The starting design is a 63-residue minibinder with three helices, and it has no reliably predicted way of sitting on its target, a Fis family transcriptional regulator from Caballeronia.

Starting design: VSPLERRFRRRFRERYPDLPEDVVRALARASADLIEGEHATDFLVDFFVVVAYDRWSNAVRQW

Target: MPRHDADTVILQCRLALEVMRQGGASRTEAQCIAHAVLLTRLLSEVGHGLLDPDIIREAEEGMLAMLDAGAQTGEWRLSEARLPGLMAIVNEHDRQLREVRLADIIACNERLERFIAATTQAPDSKAA

Every structure and outcome here reflects how a structure prediction model sees the interface, and none is a laboratory measurement. Each variant is made from, and compared with, the best design so far, called the parent. Edits always refer to binder residues.

The first variant combines Ala52Thr, Asp54Lys, Trp56Ser and Ala59Val, all in helix 3. Since the parent's placement is uncertain, the old residues have no assignable contacts. Predicted binding is weaker, and the parent stays. The variant is no more settled on the target, so the effects of reversing a charge, losing a ring and adding branched side chains cannot be told apart.

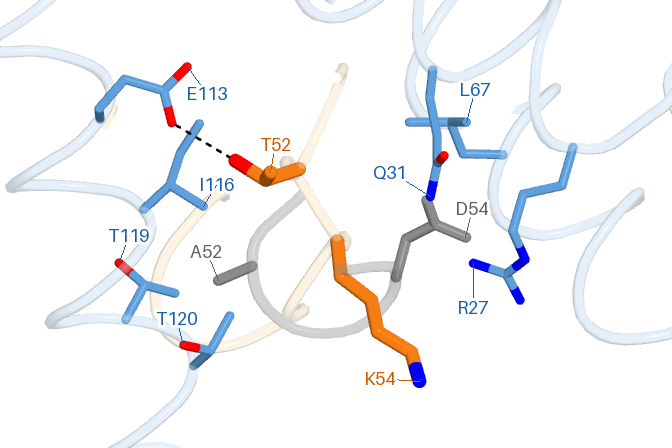
Asp54Lys and Ala52Thr, with old side chains in gray, new ones in orange and target residues, including Arg27, Gln31 and Thr119, in blue. Throughout, dashed lines are the polar contacts of just the one model drawn; the discussion ignores those that don't recur across predictions.

Asp54Pro changes one of those helix 3 positions alone, again with no known partners. The edit is expected to hurt and is dropped. No dependable pose emerges, but proline lacks the backbone hydrogen-bond donor a helix uses, so it may distort helix 3.

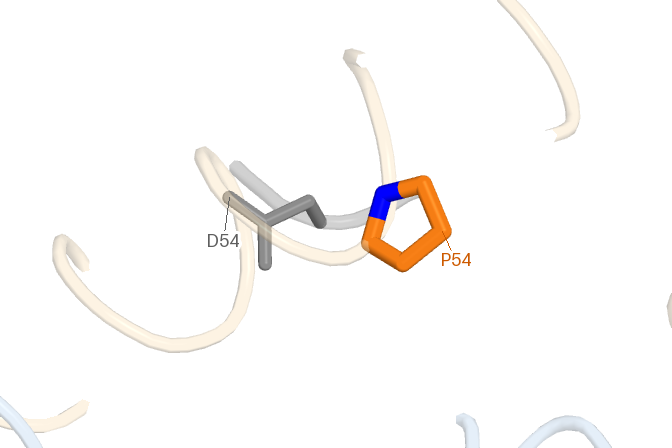
Asp54Pro, with the old binder laid onto the new pose and no target residue near enough to draw.

Next come Ser31Met in helix 2, Trp56Gln in helix 3, and the loop edits Ile35Asp and Trp63Asn, at positions whose contacts are still undefined. The result is weaker predicted binding, so none is kept. Three large hydrophobic side chains become polar, which may matter, but there is no trustworthy interface in which to check.

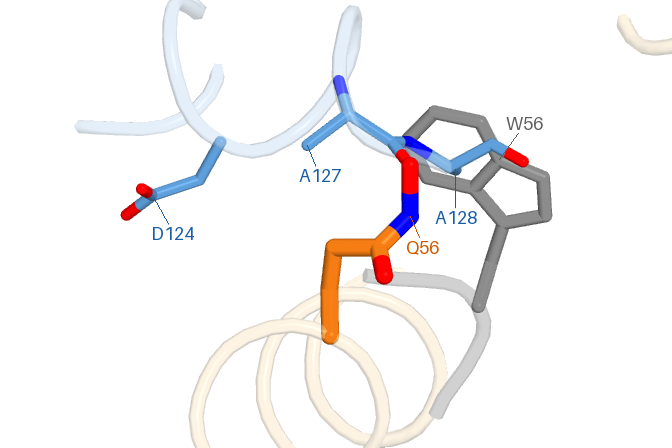
Trp56Gln near target Asp124, Ala127 and Ala128, with the old binder overlaid on the new pose.

Another variant pairs Ser31Ile and Leu34Tyr in helix 2 with Phe43His and Phe47Asn in helix 3, all without established contacts. These edits are expected to hurt, and the starting design remains the parent. Placement stays uncertain. Losing two phenylalanines could remove useful nonpolar surface, although no single edit can be blamed.

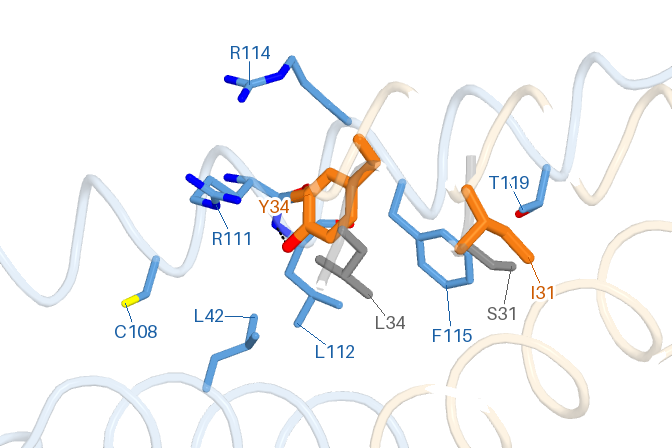
Leu34Tyr and Ser31Ile, with target residues including Leu42, Arg111 and Phe115.

Asp54Gln replaces the helix 3 acid, its partners still unknown, with a longer, neutral amide. Predicted binding is about the same, and the parent is retained. The binder still finds no clear seat, which suggests that this charge alone is not the obstacle.

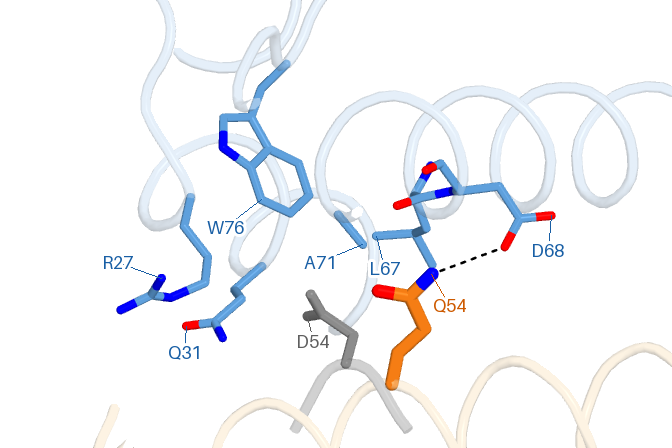
Asp54Gln, with target residues including Arg27, Gln31 and Leu67.

Phe43Thr puts a small polar side chain in helix 3 in place of an aromatic ring with no defined contacts. Predicted binding is stronger, and this variant becomes the parent. The binder now takes a definite position, with Thr43 against the target's Arg57, Glu60 and Glu61. That charged patch plausibly suits a compact hydroxyl-bearing residue better than a bulky hydrophobic one.

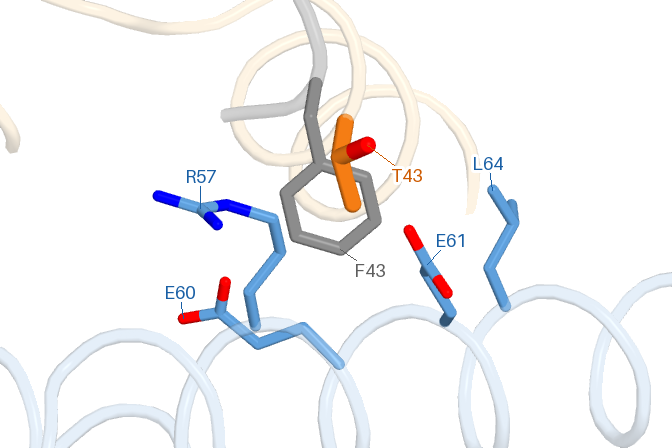
Phe43Thr beside target Arg57, Glu60, Glu61 and Leu64.

Trp56Glu changes a helix 3 residue that rests on the target's Ala122, in a loop. The edit is expected to hurt a great deal, so Trp56 stays. With glutamate, the binder can no longer be placed reliably. The broad tryptophan ring probably provides packing against the loop that a smaller, charged side chain cannot replace.

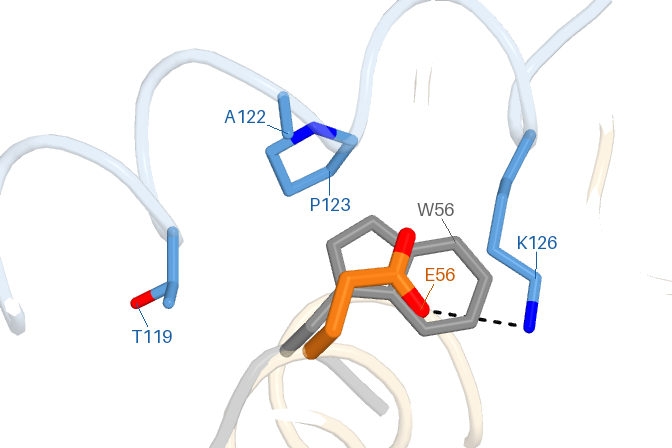
Trp56Glu with target Thr119, Ala122, Pro123 and Lys126.

Ile35Glu alters a binder loop residue that only grazes the target's Glu45 and Arg111. Predicted binding comes out stronger, and the edit is carried forward. The contacts do not explain why: Glu35 lies near target Glu45, a pairing of like charges that would ordinarily be unfavorable.

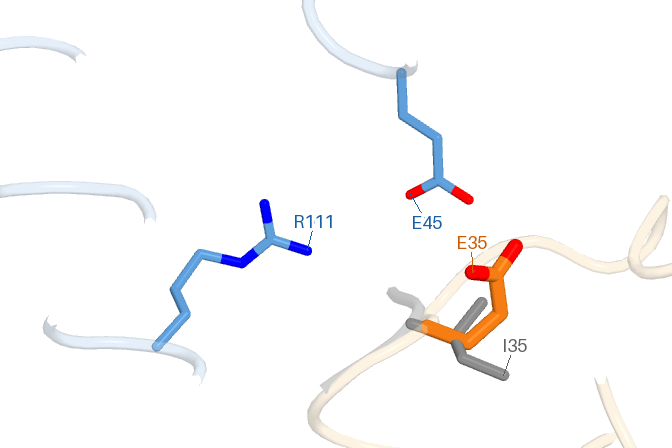
Ile35Glu with target Glu45 and Arg111.

The next variant carries Asp22Val in helix 2 with Thr43Glu, Phe47Ile and Arg61Gln in helix 3. In the parent, Asp22 touches target Pro123, and Thr43 sits on the charged patch, hydrogen-bonding to target Glu61. Phe47 lies against target Val37, Leu38, Glu60 and Met63, while Arg61 is near the similarly charged target Arg27.

Predicted binding is far weaker, and the set is discarded. The defined pose is gone. Glu43 could be repelled by the patch's glutamates, and Ile47 may fill the ring's space poorly, but neither effect is isolated.

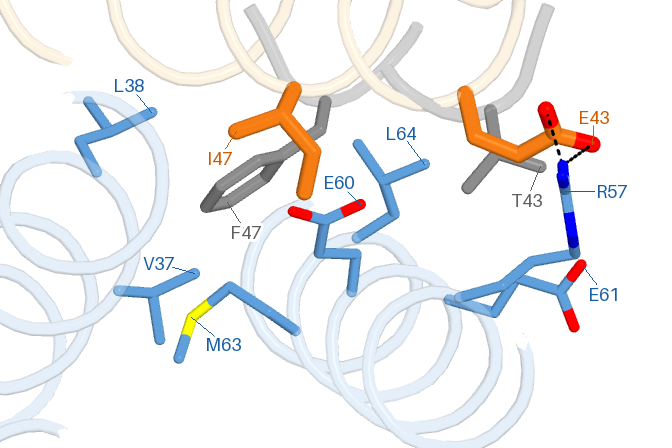
Phe47Ile and Thr43Glu, with target residues including Val37, Leu38, Glu60 and Glu61.

Leu27Val in helix 2, Glu35Gly in the loop, and Leu44Phe and Val50Ala in helix 3 arrive together. Beforehand, Leu27 meets target Thr119, Glu35 is near target Glu45, Leu44 leans on target Arg41, and Val50 contacts target Leu64, Leu67 and Asp68.

This combination is expected to hurt badly, leaving the parent in place. The variant has no dependable docking position. Shortening two packing residues while enlarging another may spoil the fit, and glycine may loosen the loop, though their separate shares are unknown.

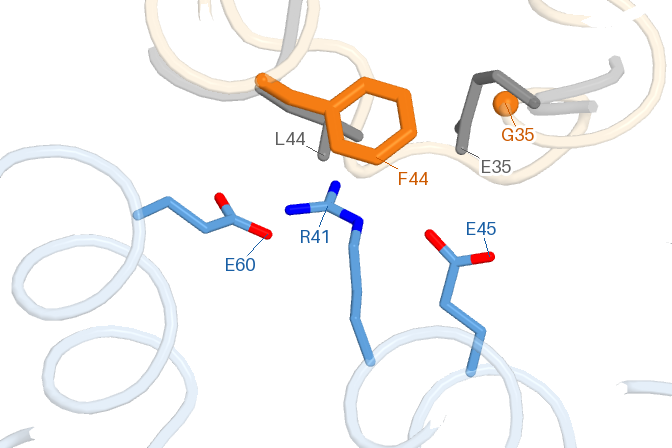
Leu44Phe and Glu35Gly with target Arg41, Glu45 and Glu60.

Trp63Arg changes the binder's C-terminal residue, which has no persistent contact with the target. Predicted binding is much stronger, making this the new parent. Arg63 has no regular partner in this variant either, though the binder's Phe47 gains contact with target Ala34. An exposed chain end may suit a charged residue better than a large aromatic one, but the contacts hardly account for so large a gain.

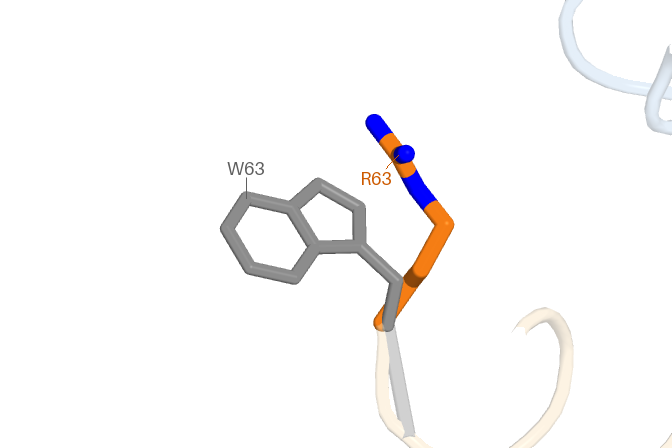
Trp63Arg, with no target residue close enough to be shown.

The loop edits Glu35Ile and His39Asp now accompany Phe48Val and Arg55Asn in helix 3. In the parent, Glu35 neighbors target Glu45, His39 has no lasting contact, Phe48 touches target Leu38, and Arg55 lies against target Gln31 and Ile116. Together the edits are expected to help, and all four pass into the parent.

Ile35 now brushes target Arg111, Asp39 has no steady partner, Val48 meets target Phe115, and Asn55 packs against target Thr119 and hydrogen-bonds to it. The smaller helix 3 side chains may fit this surface better, but the credit belongs to the group. Since Ile35Glu was favorable alone, its reversal here need not be contributing.

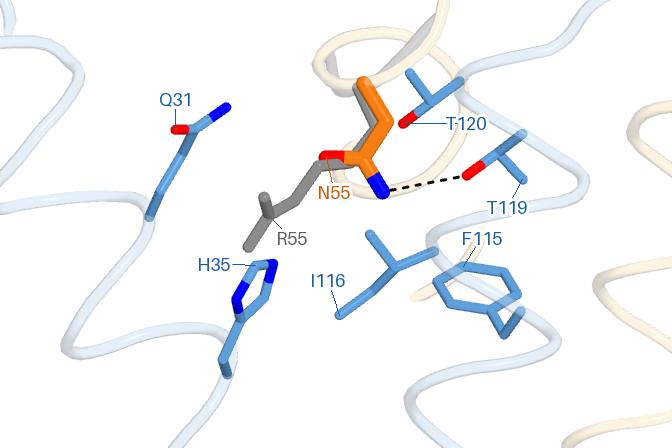
Arg55Asn, with target residues including Gln31, Ile116 and Thr119.

Leu34Phe enlarges a helix 2 residue that sits against target Leu42, Arg111 and Phe115, with a backbone hydrogen bond to that arginine. Predicted binding is essentially unchanged, so leucine stays. Phe34 keeps those contacts and also reaches target Leu38 and Leu112, while the binder's Thr43 loses its hydrogen bond to target Glu61. The gain and loss may offset each other.

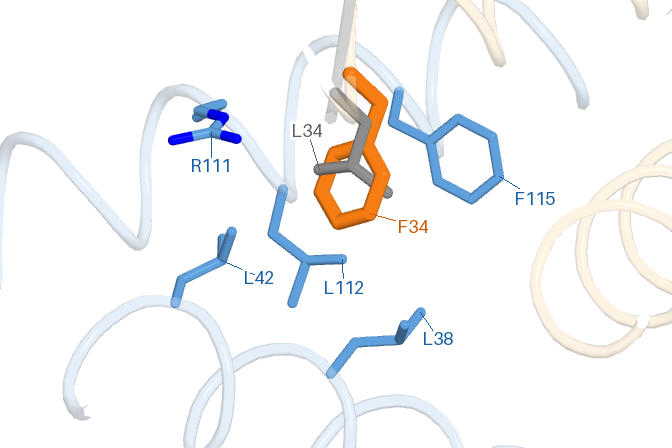
Leu34Phe among target Leu38, Leu42, Arg111, Leu112 and Phe115.

Leu34Trp puts a larger ring in place of the same leucine, beside target Leu42, Arg111 and Phe115. Here predicted binding weakens, and the edit is set aside. Trp34 retains the backbone hydrogen bond and touches target Leu38, Leu42 and Phe115, but no longer packs against target Arg111. The site seems to accommodate leucine or phenylalanine more comfortably than tryptophan.

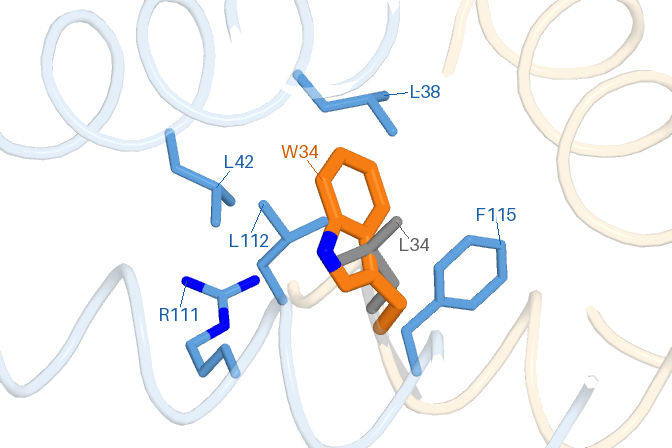
Leu34Trp among target Leu38, Leu42, Arg111, Leu112 and Phe115.

Asp22Arg reverses the charge of a helix 2 residue in light contact with target Pro123 and Ser125. It is expected neither to help nor to hurt, and is not adopted. Arg22 lies along target Pro123, Ser125 and Ala128 and hydrogen-bonds to the target backbone at Asp124 and Ser125. This end of the target may be flexible, so that holding it costs about as much as the new contacts return.

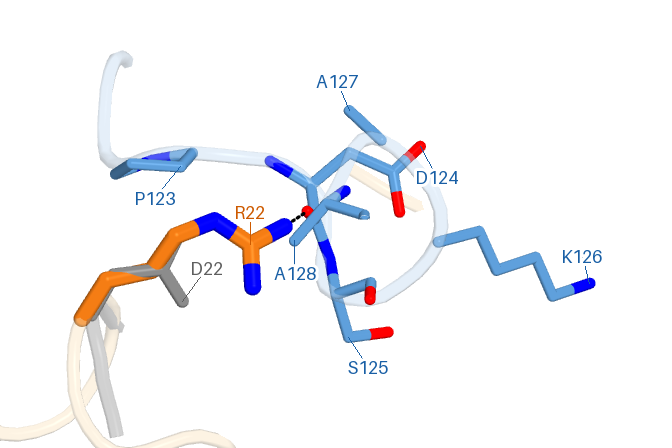
Asp22Arg beside the target stretch from Pro123 to Ala128.

Asp54Gln is tried again, now in a parent where Asp54 forms a salt bridge with target Arg27 and a hydrogen bond with target Gln31. Predicted binding changes little, and aspartate is retained. Gln54 instead hydrogen-bonds to the backbone of target Leu67 and packs against that residue and target Trp76. Meanwhile, the binder's Phe47 trades target Leu64 for Leu67. One set of interactions appears to substitute for another of similar worth.

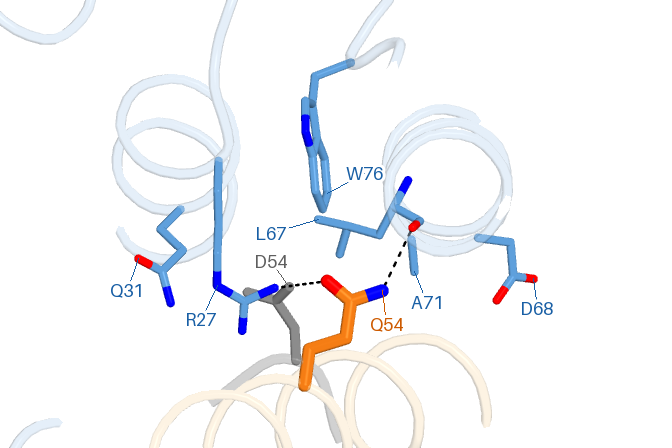
Asp54Gln, with target residues including Arg27, Gln31, Leu67 and Trp76.

The best design overall is therefore the parent formed by Glu35Ile, His39Asp, Phe48Val and Arg55Asn. With position 35 back to isoleucine, it differs from the start by His39Asp, Phe43Thr, Phe48Val, Arg55Asn and Trp63Arg. Its predicted binding is far stronger than the start's, and its interface is modelled with confidence.

Final design: VSPLERRFRRRFRERYPDLPEDVVRALARASADLIEGEDATDTLVDFVVVVAYDNWSNAVRQR

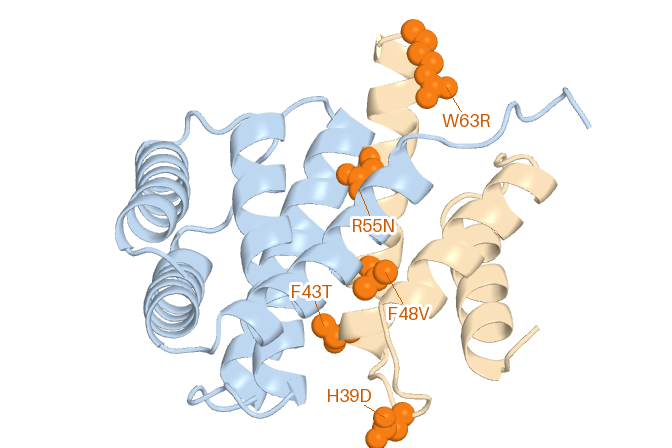
The whole final complex, with the target pale blue, the binder pale orange and side chains that differ from the start as orange spheres.

For this target, the predictions favor a binder whose helix 3 supplies a hydrophobic center. Phe47 lies against target Ala34, Val37, Leu38, Glu60, Met63 and Leu64. Around it, the compact Val48, Val50, Val51 and Ala52 together cover target Leu38, Leu64, Leu67, Phe115 and Thr119. Helix 2 adds Leu27 and Leu34, with phenylalanine tolerated at 34, and tryptophan is favored at 56 against target Ala122.

Around that center, the favored residues are mostly polar. Small, neutral Thr43 meets the charged patch, and Asn55 hydrogen-bonds to target Thr119. The binder's Arg15, Glu36 and Asp54 form salt bridges with target Asp68, Arg111 and Arg27, respectively, although the first two are never varied and glutamine serves about as well at 54. Arginine is strongly preferred to tryptophan at 63, and in the final model it hydrogen-bonds to the backbone of target Thr120.

The predictions argue against phenylalanine at binder position 43, tryptophan at 34, proline at 54 and glutamate at 56. Less firmly, because the edits come in groups, they discourage an acid at 43 and smaller side chains at 27, 47 and 50. They also give no reward for extra contacts alone, as arginine at 22 and phenylalanine at 34 show.